User: How does this 64-residue minibinder sit on its target, a transcription activator effector binding protein from the Terrabacteria group, or possibly one domain of it?

Target: MNIEKCIVDSFIVIGKEGSTKDGDGFIEKLWDDANSHFNEVSHLAKKDDNGNLLGIWGVMSDFSHSFNPWENDFSQGLYLAGVECLDGSEAPLGWTKWVVPGYEYIYVENENNDTFQNVIKYLQENNITLAGAVHDFNCPETGKGYMFFPIRRLSN

Starting binder: MNFDFLFALLEESGKEEAKKEFEKEVEKRLKEFEKEGGTSIQRERKYINLMNELIALYAELKKK

Computed backbone of the complex, before any changes:
């Protein structure tokens, strides 16, 4: 497991929001909804010079939309299935905008189903407390997926 | 399950053969995913991993 660090300023994600209270398979349903209707937000999505989406994000938050980690051993909270958007973007009807705070992260490539728990174990062993909810990130340009673990909230 | 935005991106780039190959592989992997068991949490993580694999396949096919 290759652990790296970065600092990411606040950014906008527009997506389909759901909750662990919505029942089993809710994340899959959010992505299906977002993917099926992507033309409604494609003009807002940040793109690189080659026309690739800059980032596909599964953002998490506590139920209060405060970006705290999921509660009850990471089993209860909110999820936003979406894309990184241009500054000043607003969500159209049927979509939700989250303004993700700036954080310092550790991040790892999402190699297998154990990646999340391996990183949580690493944080515990090194006495690091999560500063916010974990995010799933996919880079369409490279085809690589990552998990982002906030370790310090930026002051702003 | 729907990956229409990736199909559209491949079509816009004029990569019709890549689009056909991607559609076929998506269908195959979705069928395999539907056969998998596990708890609700395990299936959510498996779904995210499936998305990663399909986005990686898209990136590979776009380069050809």
């Amino acid at each position: 497991m290759n652990i790296e660090k970065c600092i990411v300023d606040s950014f906008i994600v527009i997506g389909k929001e759901g909750s662990t209270k919505d029942g089993d398979g809710f994340i899959e349903k959010l992505w299906d909804d977002a993917n099926s209707h992507f033309n409604e937000v494609s003009h807002l999505a940040k793109k690189d010079d080659n026309g690739n989406l800059l980032g596909i994000w599964g953002v998490m938050s506590d139920f209060s939309h405060s970006f705290n980690p999921w509660e009850n051993d990471f089993s209860q909270g909110l999820y936003l299935a979406g894309v990184e958007c241009l500054d000043g973007s607003e969500a159209p009807l049927g979509w939700t905008k989250w303004v993700v705070p700036g954080y310092e992260y550790i991040y790892v490539e999402n190699e297998n189903n154990d990646t999340f728990q391996n990183v949580i174990k690493y944080l515990q062993e090194n006495n690091i407390t999560l500063a916010g909810a974990v995010h799933d990130f996919n880079c369409p340009e490279t085809g690589k997926g990552y998990m982002f673990f906030p370790i310090r909230r930026l002051s702003n | 399950m729907n990956f229409d935005f990736l199909f559209a991106l491949l079509e816009e780039s004029g990569k019709e053969e890549a689009k056909k190959e991607f559609e076929k592989e998506v269908e195959k992997r979705l069928k395999e995913f539907e056969k998998e068991g596990g708890t609700s949490i395990q299936r959510e993580r498996k779904y995210i991993n499936l998305m990663n694999e399909l986005i990686a396949l898209y990136a590979e096919l776009k380069k050809k």

Model: The binder has three helices, but no reliable placement on the target emerges for it. Every structure and outcome here is computed, and none rests on a binding measurement. Each variant is compared with the baseline, the best design up to that point.

User: Take E34K in the binder's second helix, where the old contacts are unknown. Which way does predicted affinity move?

Model: Upward, and this becomes the baseline. K34 only grazes target E28. Replacing a negative charge near that glutamate with a positive one may help, though so faint a contact explains little.

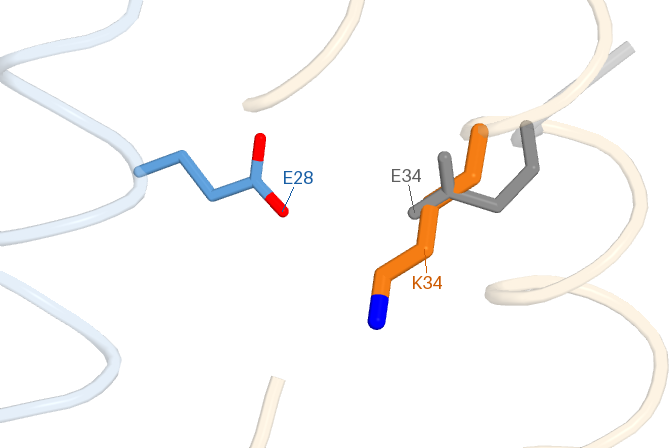
Binder swap E34K near target E28, with the old side chain gray, the new one orange and target residues blue, as in all close-ups. In every panel, a dashed line is a polar contact in that particular model; only those that persist from model to model count as bonds in the text.

User: Binder R45, in the third helix, forms a salt bridge with target D136. Would R45K be expected to raise or lower binding?

Model: Lower it sharply, most likely. The binder loses its defined placement. Lysine keeps the charge, so arginine's reach and broader hydrogen-bonding group probably matter.

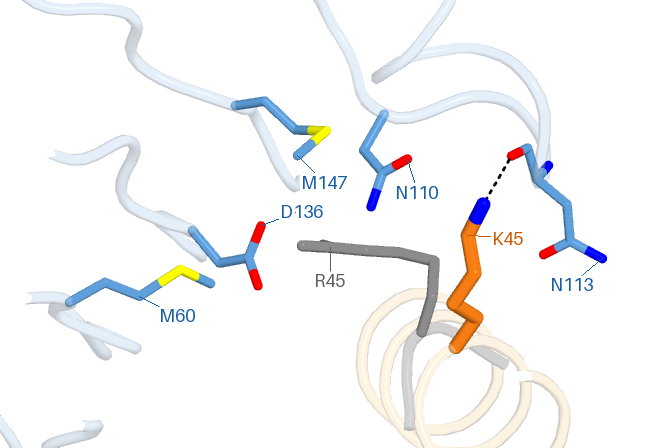
Binder swap R45K with target N110, N113 and D136.

User: Further along that helix, A59 skims the target's P140 to G143, and K62 rests against and hydrogen-bonds to target N52. True or false: with A59S/K62R, predicted binding falls below the baseline's.

Model: False; it improves, and both swaps carry forward. S59 hydrogen-bonds to the backbone of target P140, E141 and G143, while R62 stays against target N52 and reaches the backbone of N50. Both seem suited to exposed loop backbone, but their contributions cannot be separated.

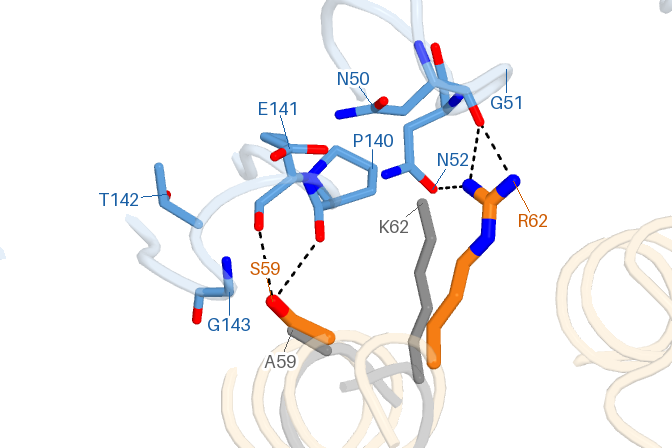
Binder swaps A59S/K62R with target N50, N52 and P140 to G143.

User: Binder I48, also in the third helix, lies against target I27 and D136. Where does I48Q take predicted affinity?

Model: Downward. Q48 keeps touching target D136 and hydrogen-bonds to N138, but leaves I27. The binder also loses R45's salt bridge and E44's bonds to the backbone of target I27 and E28. A nonpolar side chain here probably helps seat its neighbours.

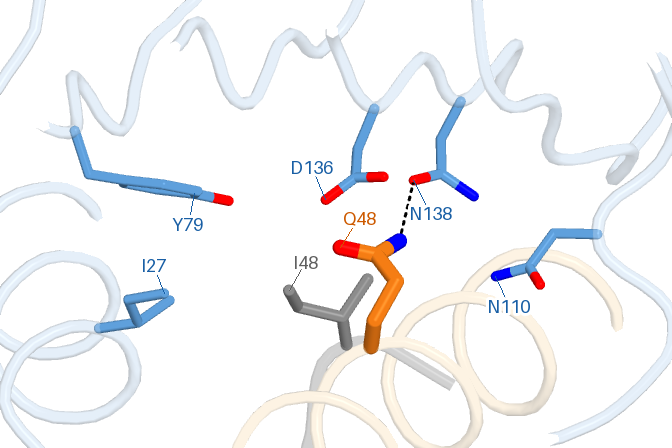
Binder swap I48Q with target I27, D136 and N138.

User: Next door, Y47 leans on target E28 and W31. Should Y47M raise or lower binding?

Model: Lower it, the prediction says. M47 keeps both contacts and adds target I27, and binder M1 gains contacts too. However, binder E44 loses those same backbone bonds and I48 slips off target I27. The aromatic ring may hold this stretch in a better position.

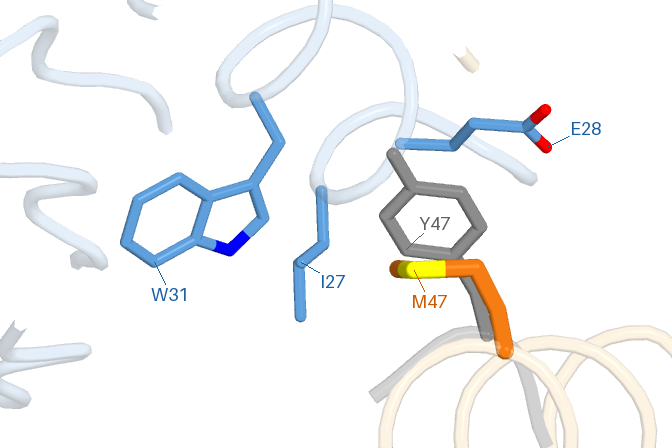
Binder swap Y47M with target I27, E28 and W31.

User: Binder K34 now has no steady partner, and N49, in the third helix, hydrogen-bonds to target N110 and N113. S59 and R62 hold the target's loop backbones. True or false: K34E/N49E/S59D/R62K is predicted to bind less well.

Model: True, by a wide margin, and no dependable pose remains. Every swap but R62K adds negative charge against an acid-rich target. That is a plausible cause, though no single swap can be blamed.

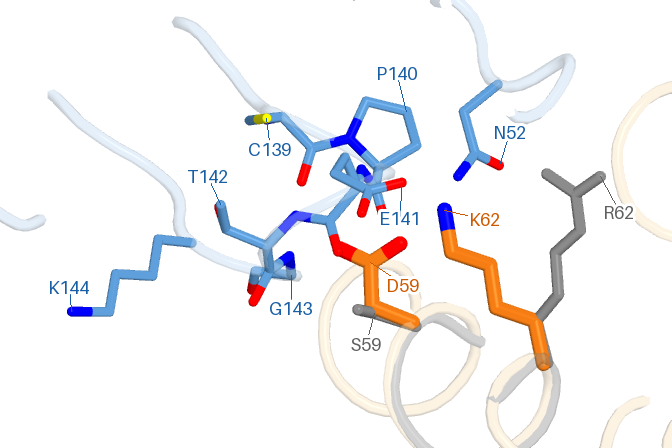
Binder swaps S59D/R62K, overlaid on the baseline's pose, with target N52 and P140 to K144.

User: R43, early in the binder's third helix, just brushes target E28. Which direction does modelled affinity take with R43I?

Model: Downward. I43 finds no lasting partner, and binder E44 gains contact with target F26 but loses its bond to the backbone of E28. A positive charge near that glutamate may help even without close contact.

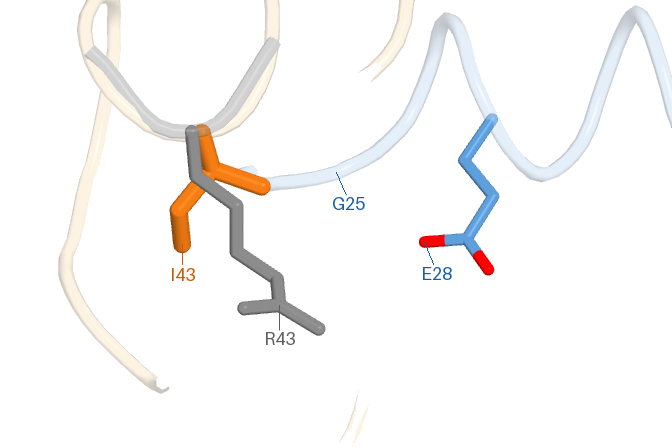
Binder swap R43I with target G25 and E28.

User: Binder F33, in the second helix, rests on target E28. In the third, K46 grazes target N113, N49 bonds to target N110 and N113, and Y58 bonds to target N52 while covering P140. Would F33M/K46L/N49R/Y58M be expected to raise or lower binding?

Model: Lower it greatly, leaving the placement uncertain. Losing two aromatic rings and the tyrosine hydroxyl could be costly, but the four effects are entangled.

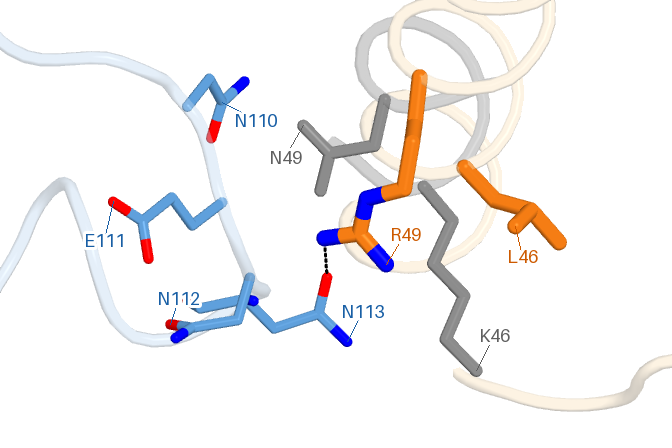
Binder swaps K46L/N49R with target N110 to N113.

User: In the binder's first helix, F5 sits against target N35, F38, L53 and I56. True or false: F5M weakens predicted binding.

Model: False; it strengthens it greatly, giving a new baseline. M5 keeps those contacts, reaches target V83 and makes a backbone hydrogen bond to N35. Binder N2 and D4 gain backbone bonds to target D32 and N35 respectively, although binder S40 leaves target D24. Flexible methionine probably fits this largely hydrophobic pocket better than a rigid ring, letting the helix settle.

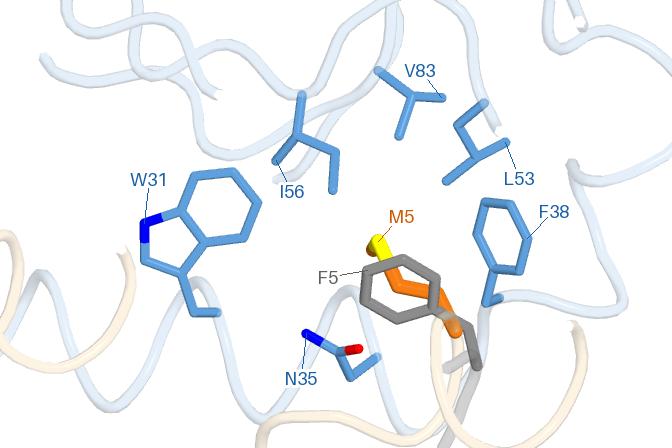
Binder swap F5M with target W31, N35, F38, L53, I56 and V83.

User: Binder T39 lies in a loop, with no regular target contact. How does predicted affinity move with T39N?

Model: It stays about level, and the baseline stands. N39 makes no steady contact either, so exchanging these small polar residues seems to matter little.

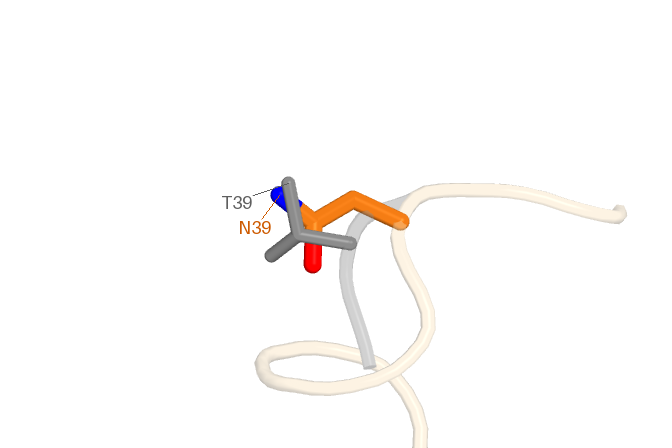
Binder swap T39N, with no target residue close enough to draw.

User: E12, in the binder's first helix, lightly meets target K47, and N49 still bonds to target N110 and N113. Is E12R/N49S likely to raise or lower binding?

Model: Lower it, and the predicted drop is large. R12 puts positive charge beside target K47, S49 scarcely reaches target N113, and binder I48 loses target I27 and D136. Repulsion and the shorter side chain could both contribute.

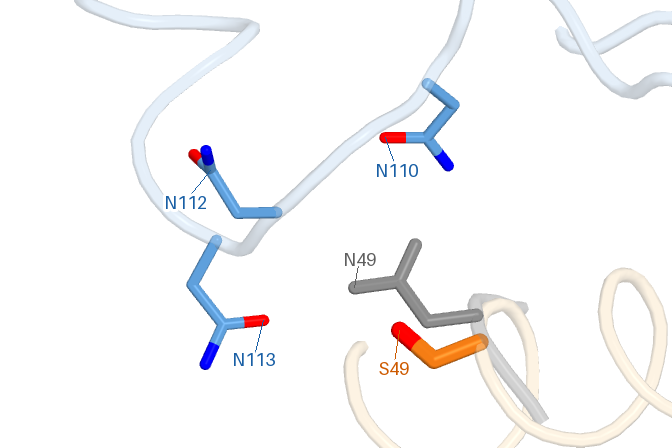
Binder swap N49S with target N110, N112 and N113.

User: Binder L9, in the first helix, contacts target L53, and I55, in the third, contacts target N138. K46 and N49 sit by target N113 as before. True or false: L9M/K46R/N49L/I55V is expected to bind less well.

Model: False; predicted binding improves, and all four join the baseline. M9 spans target N52, L53 and P140, while V55 meets target N138 and G143. L49 trades hydrogen bonds for close contact with target N110, N112 and N113, and R46 remains marginal. Binder M5 adds target W31 and A34 but leaves I56, and binder A8 meets target F38. A better overall fit seems likely, with no individual swap isolated.

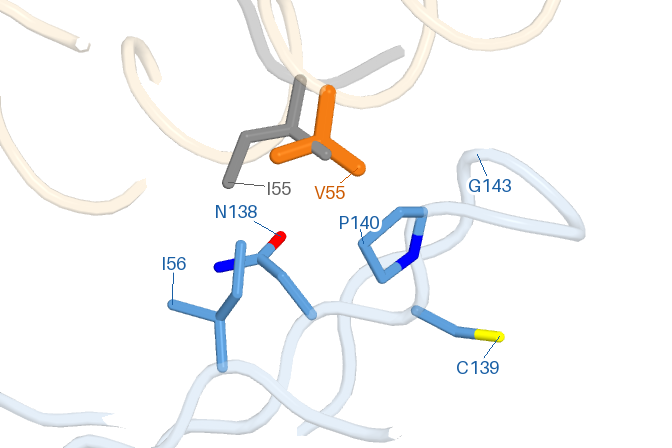
Binder swap I55V with target N138, P140 and G143.

User: D4, in the binder's first helix, touches target N35 and bonds to it through the backbone. Which way does D4E shift computed affinity?

Model: Essentially nowhere, so D4 stays. E4 keeps both interactions, though binder A8 leaves target F38. A backbone bond can plausibly tolerate a slightly longer side chain of the same charge.

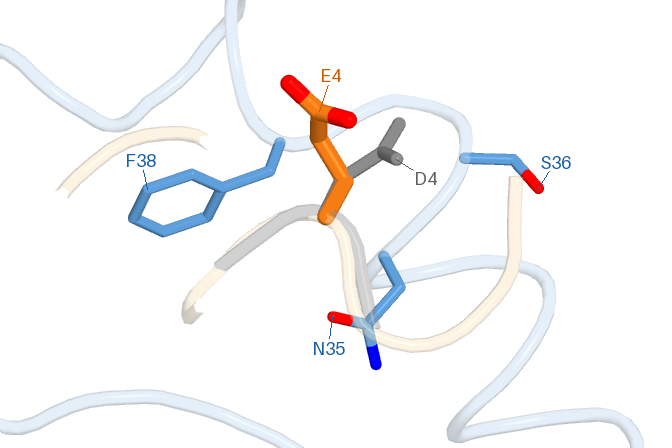
Binder swap D4E with target N35, S36 and F38.

User: Binder A8 rests on target F38, and E44 bonds to the backbone of target F26, I27 and E28. R45 and S59 now bond to the backbone of target N113 and E141 respectively. Would A8S/E44M/R45Y/S59E raise or lower predicted binding?

Model: Lower it steeply. S8 hardly reaches target F38. M44 lies against target I27 and W70, Y45 against target F116, and E59 against target T142 and G143, but their hydrogen bonds are gone. The new surface contact apparently cannot replace those polar anchors, though the blame cannot be divided.

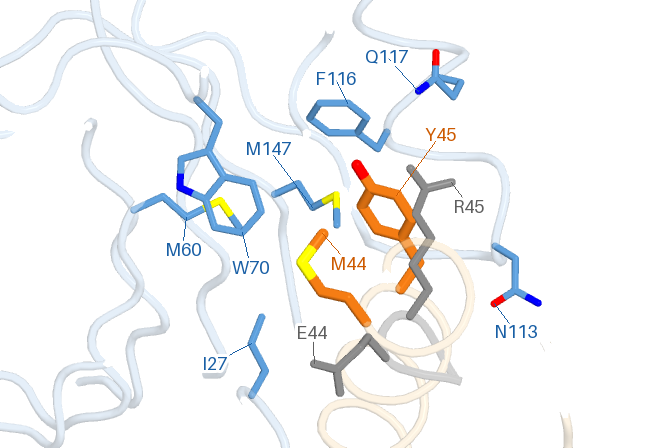
Binder swaps E44M/R45Y with target I27, W70, N113 and F116.

User: L6, in the binder's first helix, makes only glancing contact with target I56. True or false: L6A reduces predicted binding.

Model: True, and severely; the pose becomes unreliable. The faint contact does not explain this. Leucine may support the binder's own core and so position the first helix.

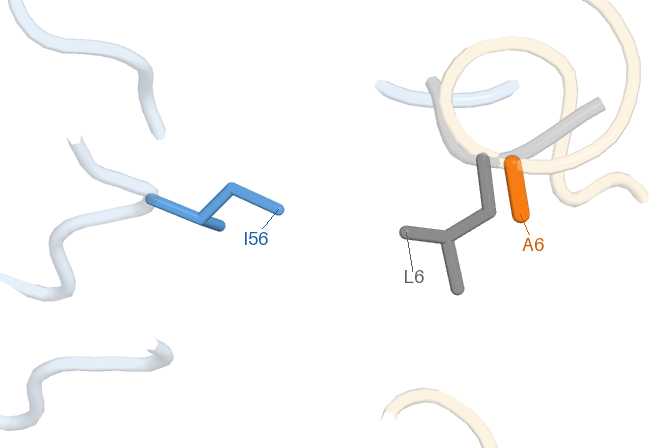
Binder swap L6A with target I56.

User: F3, in the loop before that helix, skims target N35. Where does modelled affinity go with F3E?

Model: Down. E3 still skims target N35, but binder A8 loses target F38 and binder E44 loses its bond to the backbone of target E28. Lost nonpolar bulk or added negative charge may disturb the seating, though the local contacts show no clear cause.

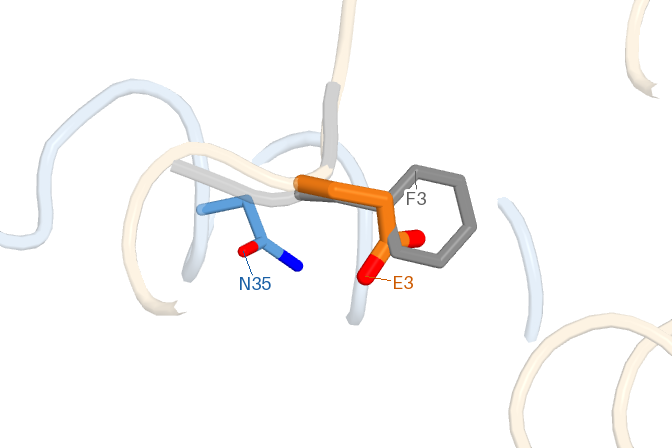
Binder swap F3E with target N35.

User: Binder F3 and F33 graze target N35 and E28 respectively. Y58 and R62 both bond to target N52, with Y58 also covering target P140 and R62 reaching target N50. Should F3L/F33I/Y58L/R62Y raise or lower binding?

Model: Lower it heavily, by prediction, with no trustworthy placement left. Leucine lacks Y58's hydroxyl and tyrosine lacks R62's guanidinium, so the grip on that target loop may fail. The phenylalanine swaps could also contribute.

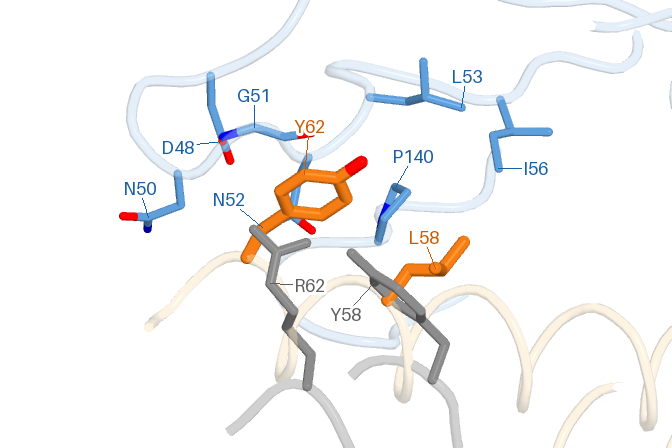
Binder swaps Y58L/R62Y, overlaid on the baseline's pose, with target N50, N52 and P140.

User: Binder D4 holds target N35, M9 spans target N52, L53 and P140, E12 brushes target K47, and L49 lies against target N110, N112 and N113. True or false: D4G/M9K/E12H/L49F has weaker predicted binding.

Model: True, far weaker, and its position is unresolved. Glycine may loosen the helix, lysine brings charge to a mostly nonpolar spot, and phenylalanine may be too bulky. None is tested alone.

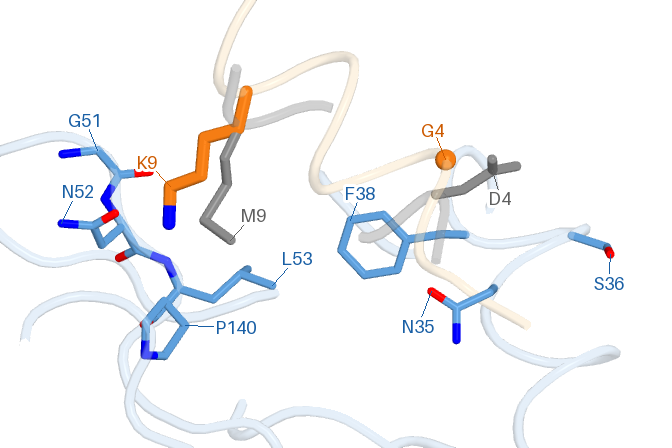
Binder swaps D4G/M9K, overlaid on the baseline's pose, with target N35, N52, L53 and P140.

User: Which design comes out best overall?

Model: The one carrying F5M/L9M/E34K/K46R/N49L/I55V/A59S/K62R. It is predicted to bind far better than the start, with a confidently modelled interface.

Final binder: MNFDMLFAMLEESGKEEAKKEFEKEVEKRLKEFKKEGGTSIQRERRYILLMNELVALYSELRKK

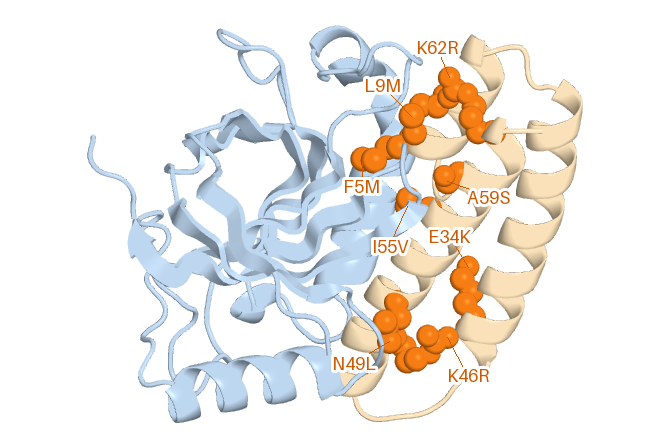
The final complex, with the target pale blue, the binder pale orange and side chains that differ from the start as orange spheres.

User: What does this target want from a binder?

Model: The predictions favor an interface carried by the first and third helices. In the first, flexible, nonpolar M5 fills the pocket around target W31, F38, L53 and V83. Small A8 and nonpolar M9 extend that patch, and the backbone at binder positions 4 and 5 bonds to target N35.

In the third helix, they favor aromatic Y47 against target W31, nonpolar I48 by target D136, and arginine at 45. Binder E44 anchors to the backbone of target F26 to E28, while M51 and V55 add nonpolar contact. Grouped swaps also support, less directly, leucine at 49, small polar S59 by target E141, and hydrogen-bonding Y58 and R62 at the target's N50 to N52 loop.

The predictions argue against shrinking binder L6, making position 48 polar, putting glutamate at 3, or removing positive charge near target E28. With less certainty, they disfavor acids at binder position 59, positive charge beside target K47, and trading backbone hydrogen bonds for more surface contact.